User: The target is an EthD family reductase: MIKVNVLYPNGPQATFDFDYYRNTHLPLVAELLGDALQDKHVEMGLDASPGGEKAPYIAIGSLYFATVEAFHASLGPHAEQLMADVINFTNTQPSFQVSELL
The starting nanobody, numbered sequentially along its chain: QVQLVESGGGLVQAGGSLRLSCVVSGSIDNALYMGWYRQAPGKQRELVAAILAGVPPLYVDSVKGRFTISKDNAKKTVYLQMNSLKPEDTADYFCNLLLRGKKGLRVWGQGTQVTVSS

Backbone model:
């Protein structure tokens, strides 16, 4: 099983609409990616690091797939549409990390 | 208005190579999505390759190992290196950018024709 983290960087000007992400964006992801998407959620960054530092990410989206191949095949046809929705919930530039669950 | 100009298409024999360029009139530093698409006569436009931040580029299965998408922010250019070309790769090739902003969020070029003869 693999996890795709969508990382939304924190900053003085960073904004993120969690209600839109939860109620509109993630449902759109699930609709377009279909059965390839095994689970999804969003995490809100907390300024609760041991050293008191601000959270490096204002938000982290988490998407789960059986394989990297399933992720690429399901995302490819819909990637442009999904990235176009980003401006509706954040002014940040997302980045991605693909990881294997051990 | 941001504009895209594709170039590098042409006639090539099977097994040959071409490098497509997509020159952008504005900055690509904050592009949300950069993609190459192709459309053969009578067919729907299909994704070939795409760049999203922070992941390896996406490729459709039919071009994996043969095509490479890349970018050069300083030159405001997106490239598609096409190796081991097949007649099935014959199509009009289009560059697409998704830029952060209210105008010109999604921008397409005019296309460049690639013809692969056997």
């Amino acid at each position: 099983m693999i996890k795709v983290n969508v990382l939304y960087p924190n900053g003085p000007q960073a904004t993120f609409d969690f209600d839109y992400y939860r109620n509109t964006h993630l449902p759109l992801v699930a609709e377009l990616l279909g059965d390839a998407l095994q689970d999804k959620h969003v995490e809100m960054g907390l300024d609760a690091s041991p050293g008191g530092e601000k959270a490096p990410y204002i938000a982290i989206g988490s998407l789960y797939f059986a394989t990297v191949e399933a992720f690429h095949a399901s995302l490819g046809p819909h990637a442009e549409q999904l990235m176009a929705d980003v401006i509706n919930f954040t002014n940040t530039q997302p980045s991605f990390q693909v990881s294997e669950l051990l | 208005q941001v504009q895209l100009v594709e170039s590098g298409g042409g006639l090539v024999q099977a097994g040959g190579s071409l490098r497509l360029s997509c020159v952008v009139s504005g900055s690509i530093d904050n592009a949300l999505y950069m993609g190459w698409y192709r459309q053969a006569p009578g067919k729907q436009r299909e994704l070939v390759a795409a760049i999203l931040a922070g992941v390896p580029p996406l490729y459709v299965d039919s071009v994996k190992g043969r095509f490479t998408i890349s970018k050069d922010n300083a030159k405001k250019t997106v490239y598609l290196q096409m190796n081991s070309l097949k007649p099935e790769d014959t199509a009009d090739y289009f560059c697409n950018l998704l830029l952060r902003g209210k105008k010109g969020l999604r921008v397409w070029g005019q296309g460049t024709q690639v013809t692969v003869s056997s």

Expert: All structures and binding effects here are computed predictions, so experiments might show otherwise.

User: Rate the binder replacements N30L, Y33H and A53V: do they help, hurt or change nothing?

Expert: They are predicted to hurt badly. Binder Tyr33 lies against target Ala79, Glu80 and Met83, binder Ala53 forms a backbone hydrogen bond with target Phe96, and binder Asn30 grazes target Gln93. The variant has no reliable placement, and no single replacement can be blamed.

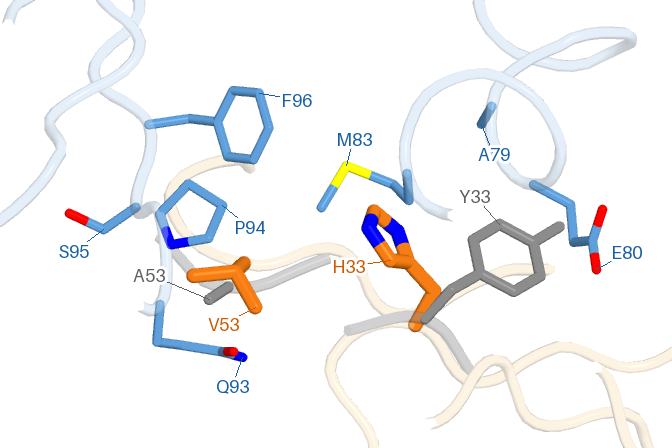
Y33H and A53V are overlaid on the earlier pose, with old side chains gray, new ones orange, and target residues, including Met83 and Phe96, blue. These views use one predicted model apiece and draw its polar contacts as dashes; the text counts only contacts that most of the models share.

User: After L32T, does the binder attach better?

Expert: No, predicted attachment is far weaker. Binder Leu32 nestles against target Met83, Val86 and Pro94. Threonine, shorter and more polar, probably covers this greasy patch poorly, and no convincing pose emerges.

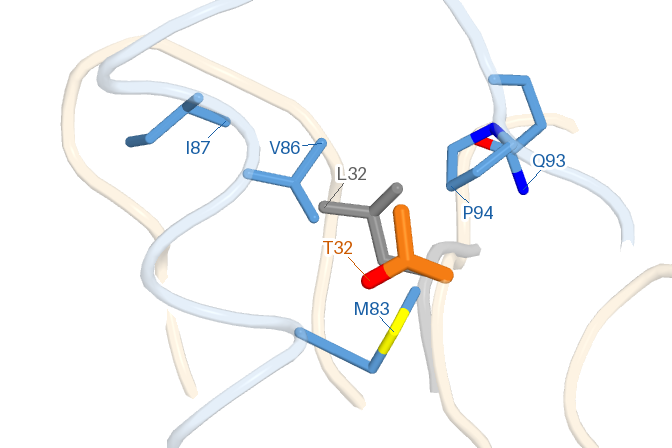
L32T is overlaid on the earlier pose near target Met83, Val86 and Pro94.

User: If we swap in G104L, does the binder hold on any differently?

Expert: Yes, it is expected to hold better, and becomes the incumbent. Binder Gly104 in CDR3 has no lasting contact, whereas leucine reaches Ala84 and Ile87 on a target helix, plausibly burying more nonpolar surface. Binder Leu52 also picks up target Ala79.

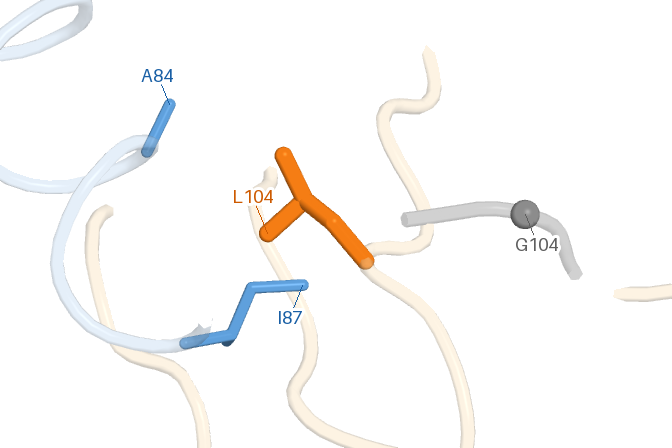
G104L appears beside target Ala84 and Ile87, with the earlier binder overlaid on the variant's pose.

User: How do Y33F and G54Q rate?

Expert: They are predicted to help, and both join the incumbent. Binder Phe33 keeps tyrosine's contacts with target Ala79, Glu80 and Met83, so the hydroxyl looks dispensable. Binder Gln54 rests on target Ser95, which glycine only brushes, and binder Ala53 gains target Pro94. Either replacement could be responsible.

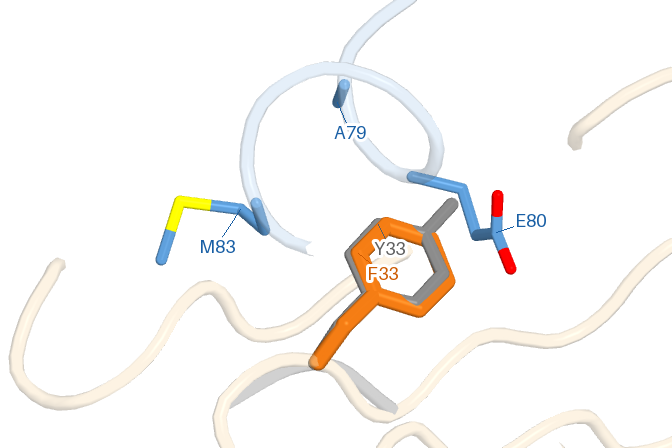
Y33F is shown with target Ala79, Glu80 and Met83.

User: Is attachment better after N30W and R106K?

Expert: No, it is modelled as weaker. Binder position 30 still only skims target Gln93, and binder Lys106 keeps arginine's salt bridge to target Glu80. The contacts do not explain the decline.

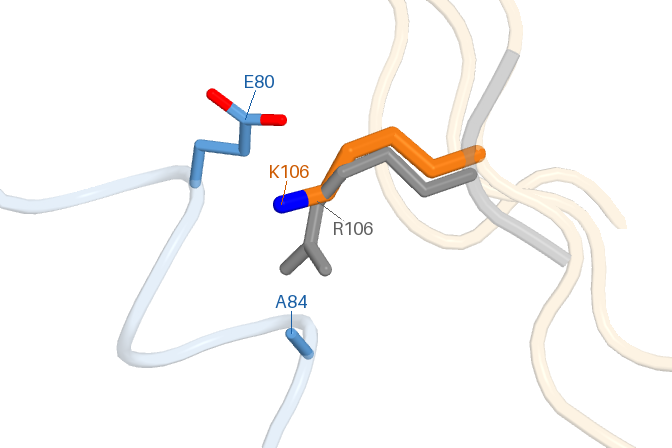
R106K is shown with target Glu80 and Ala84.

User: Do A31I and L58K change the hold?

Expert: Yes, the predicted hold falls sharply. Binder Ala31 makes a backbone hydrogen bond to target Gln93, and binder Leu58 leans on target His72 and Leu75. The variant cannot be placed with confidence. A charge may suit that helical patch poorly, though the bulkier isoleucine could also matter.

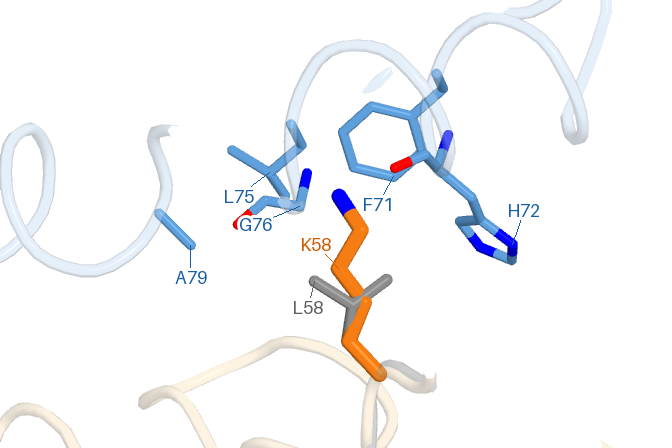
L58K is overlaid on the earlier pose near target His72 and Leu75.

User: Rate L98N, R100S and R106H: helpful, harmful or neutral?

Expert: Very harmful, by prediction. In the binder's CDR3, Leu98 touches target Glu80, Met83 and Ala84. Binder Arg100 lies along target Ile87 and Asn91 and hydrogen-bonds to the target backbone at Thr90 and Thr92, while binder Arg106 pairs with target Glu80. Changing all three probably removes too much support, and no dependable pose remains.

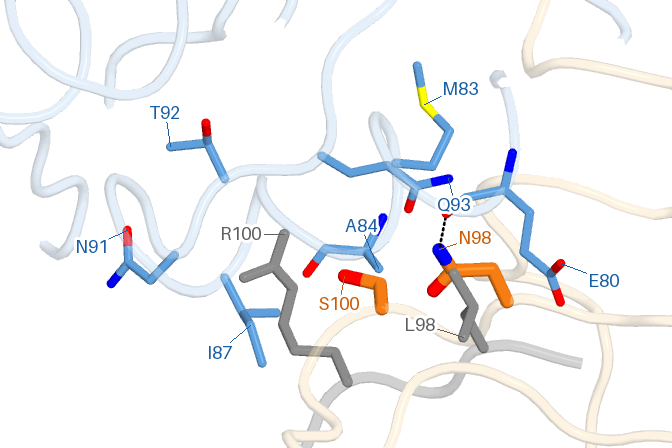
R100S and L98N are shown with target Met83, Ile87 and Thr92.

User: Does the binder attach better with L32T, L58I and R106Q?

Expert: No, it is computed to attach far less well, with no clear pose. The replaced residues meet target Val86, the His72 and Leu75 patch, and Glu80, respectively. Glutamine cannot keep the salt bridge, but L32T is already damaging alone, so the other two are hard to judge.

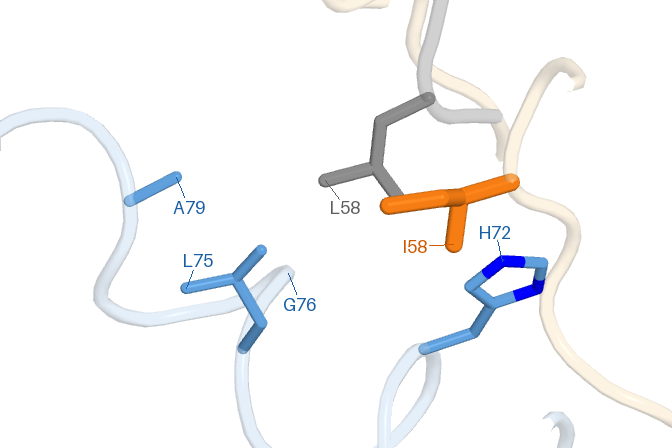
L58I is shown with target His72 and Leu75.

User: With R100Q alone, is the hold any different?

Expert: Yes, it is predicted to loosen. Glutamine keeps the hydrogen bonds to the target backbone at Thr90 and Thr92 but lacks arginine's packing against target Ile87 and Asn91. Binder Leu58 also loses target Leu75, although binder Leu32 gains target Met83. The lost packing may be the cost.

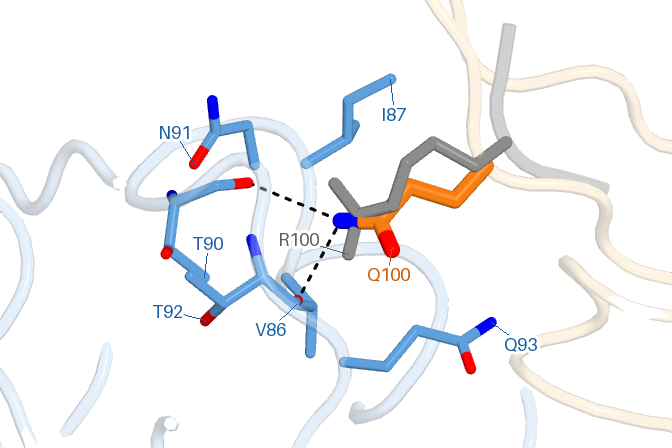
R100Q is shown with target Ile87, Thr90, Asn91 and Thr92.

User: How would you rate P56L, R100Q and R106K together?

Expert: They help in the predictions, and all three enter the incumbent. Binder Pro56 in CDR2 has no stable contact, while leucine reaches target Phe71 and Phe96. Of arginine's contacts, binder Gln100 keeps just the bond to target Thr92, and binder Lys106 preserves the salt bridge to target Glu80. Binder Asp29 and Tyr37 add hydrogen bonds to target Gln93 and Glu80, respectively, though binder Leu47 and Leu98 shed some packing. Since R100Q alone hurts, leucine against the aromatic rings is a plausible source of the gain, but no step isolates it.

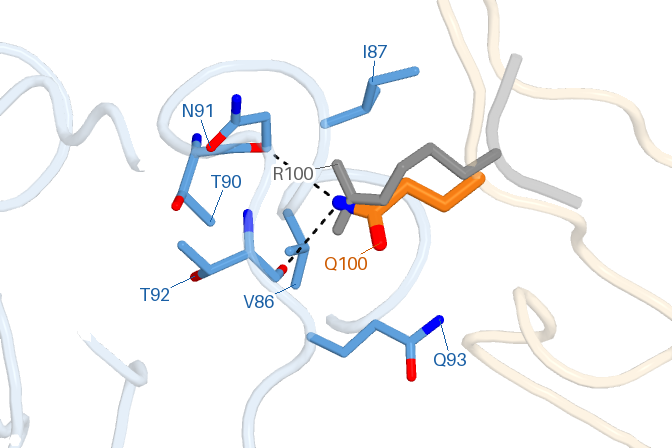
R100Q is shown with target Ile87, Thr92 and Gln93.

User: Does F33R improve attachment?

Expert: No, expected attachment is much poorer. Binder Phe33 covers target Ala79, Glu80 and Met83, and arginine yields no trustworthy pose. Despite the nearby acid, this site seems to prefer a ring's flat, nonpolar face to a flexible positive charge.

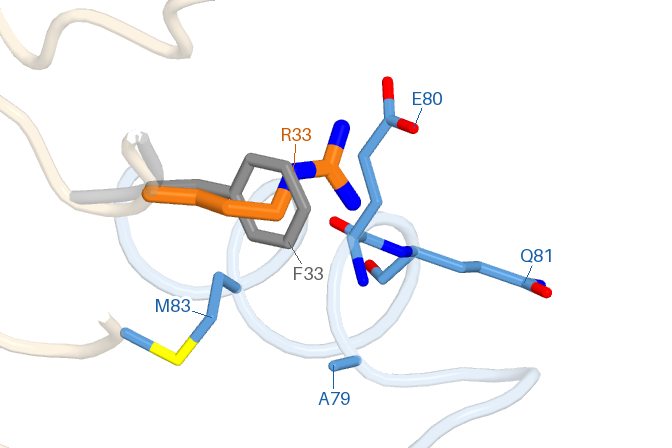
F33R is overlaid on the earlier pose near target Ala79, Glu80 and Met83.

User: If we swap in N30H, L56W and L58Y, does the hold change?

Expert: Yes, the modelled hold is far weaker. Binder His30 gains a hydrogen bond to target Gln93. Binder Trp56 keeps target Phe71 but trades Phe96 for Val98 and a hydrogen bond to His72, while binder Tyr58 shifts from target His72 and Leu75 to Gly76 and Pro77. Binder Phe33 and Leu52 both lose target Met83, suggesting that the larger rings disturb the central packing.

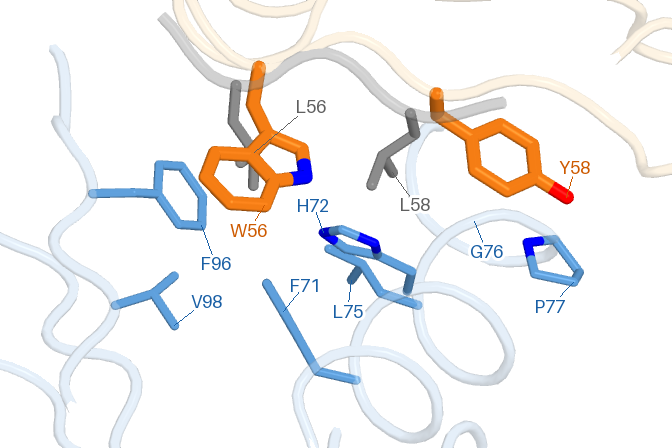
L56W and L58Y are shown with target Phe71, His72, Gly76 and Pro77.

User: Do L32W and K106Y help, hurt or neither?

Expert: They are predicted to hurt greatly. Binder Trp32 keeps target Val86 but exchanges Met83 for Ile87 and Gln93. Binder Tyr106 touches target Glu80 and Ala84 without lysine's salt bridge, and binder Phe33 loses target Met83. Crowding, the missing charge or both could be at fault.

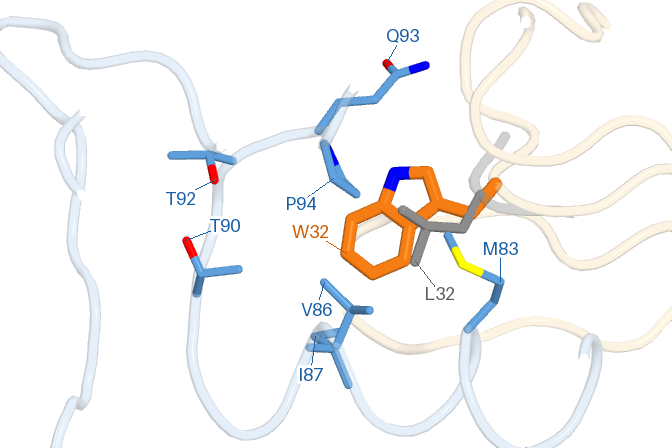
L32W is shown with target Met83, Val86, Ile87 and Gln93.

User: After D29Q, L32Y and L104F, is attachment better?

Expert: No, computed attachment is far worse. Binder position 29 loses its backbone hydrogen bond to target Gln93. Binder Tyr32 adds target Gln93 and Pro94 to leucine's contacts, and binder Phe104 trades target Ile87 for Glu80. Meanwhile CDR2 loses contacts with target Leu75, Pro94 and Phe96, perhaps because the added bulk shifts the binder.

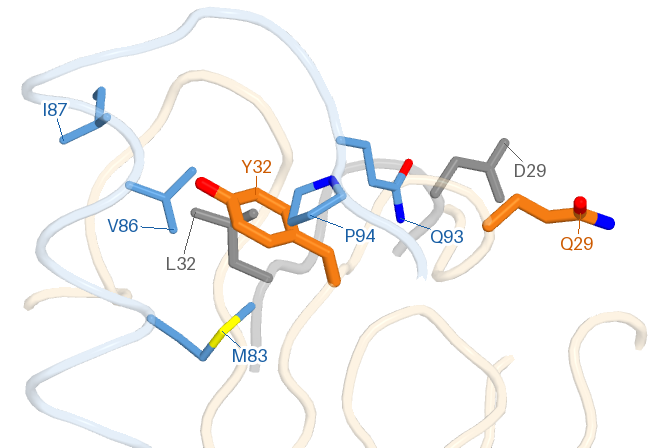
L32Y and D29Q are shown with target Met83, Val86, Gln93 and Pro94.

User: Does the L52F variant hold on differently?

Expert: Yes, it is expected to lose much of its hold. Phenylalanine retains leucine's contacts with target Leu75, Ala79 and Met83 and adds Phe96. However, binder Phe33, Ala53 and Val55 lose target Met83, Pro94 and Phe96, respectively. The ring apparently takes up room at its neighbours' expense.

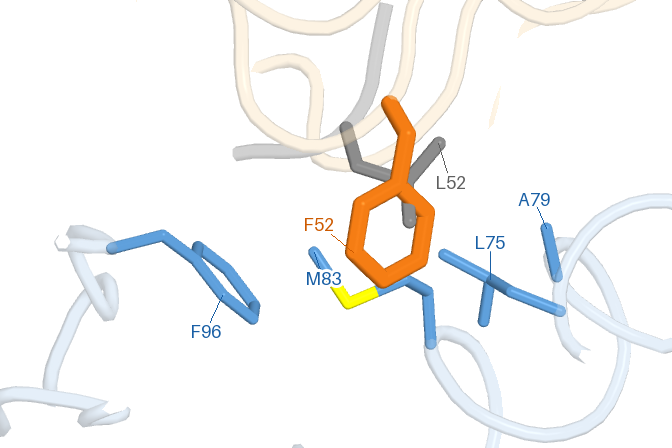
L52F is shown with target Leu75, Ala79, Met83 and Phe96.

User: What is the rating for M34S and A53G?

Expert: Neutral in the predictions, so the incumbent stays. Binder position 34 makes no persistent contact either way. Binder Ala53 sits against target Pro94 and Phe96, which glycine only grazes, and binder Val55 loses target Phe96. These contacts seem to matter little here.

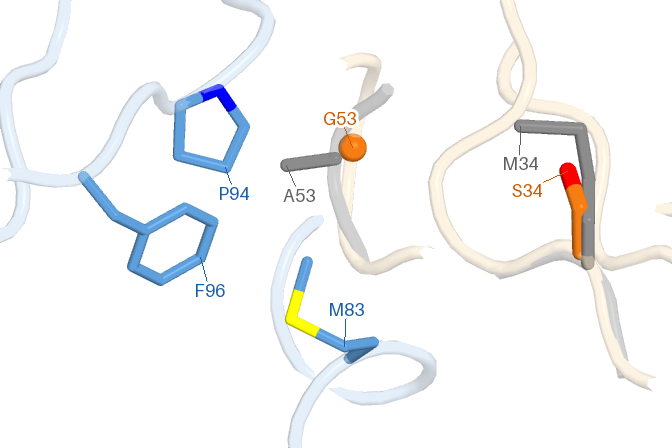
A53G and M34S are shown with target Met83, Pro94 and Phe96.

User: Does N96D make the binder attach better?

Expert: No, predicted attachment is about as before, and the replacement is not kept. Binder Asn96 scarcely meets target Glu80. Aspartate puts a like charge nearby, but any repulsion appears small.

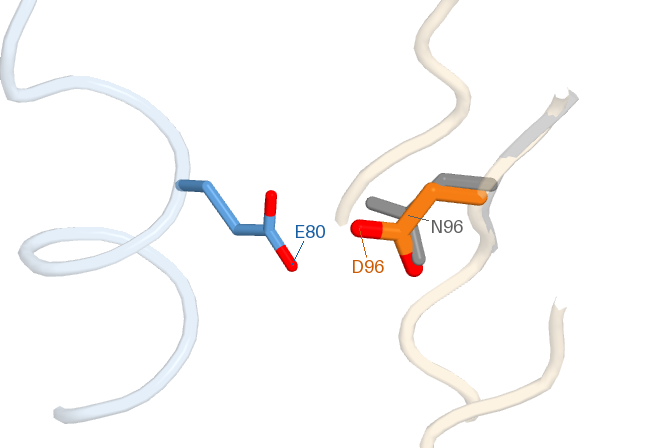
Binder replacement N96D is shown with target Glu80.

User: Which design comes out best, and what does this target want?

Expert: The incumbent with Y33F, G54Q, P56L, R100Q, G104L and R106K is predicted to bind far better than the start, with a confidently modelled interface: QVQLVESGGGLVQAGGSLRLSCVVSGSIDNALFMGWYRQAPGKQRELVAAILAQVLPLYVDSVKGRFTISKDNAKKTVYLQMNSLKPEDTADYFCNLLLQGKKLLKVWGQGTQVTVSS

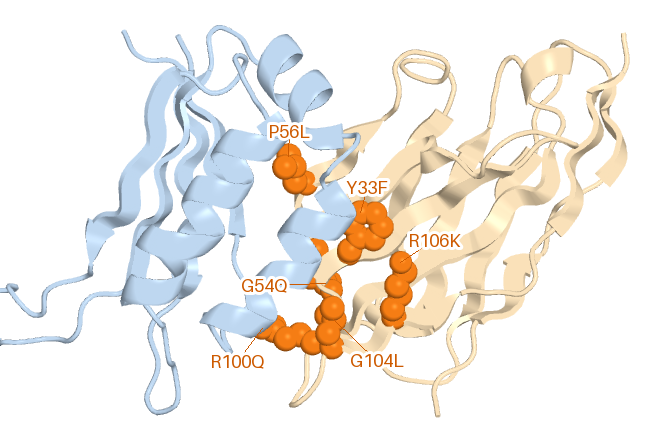
The whole complex shows the target in pale blue, the binder in pale orange and the side chains changed from the start as orange spheres.

The predictions favor closely fitted nonpolar side chains over the target's helical surface from Phe71 to Ile87 and its strand residue Phe96. On the binder, that means phenylalanine at 33 and leucines at 32, 52, 56, 58, 98 and 104, with Leu104 the only gain isolated by a single replacement. Around these, they favor a positive residue at binder position 106 facing target Glu80, and a hydrogen-bond donor at binder position 100 facing the target backbone at Thr92, where arginine beats glutamine in a direct comparison.

They disfavor threonine at binder position 32, arginine at 33 and phenylalanine at 52. Large rings at 32, 56, 58 and 104 also fare poorly, though only combinations test them. Extra contacts appear not to pay when they displace existing packing, especially around target Met83.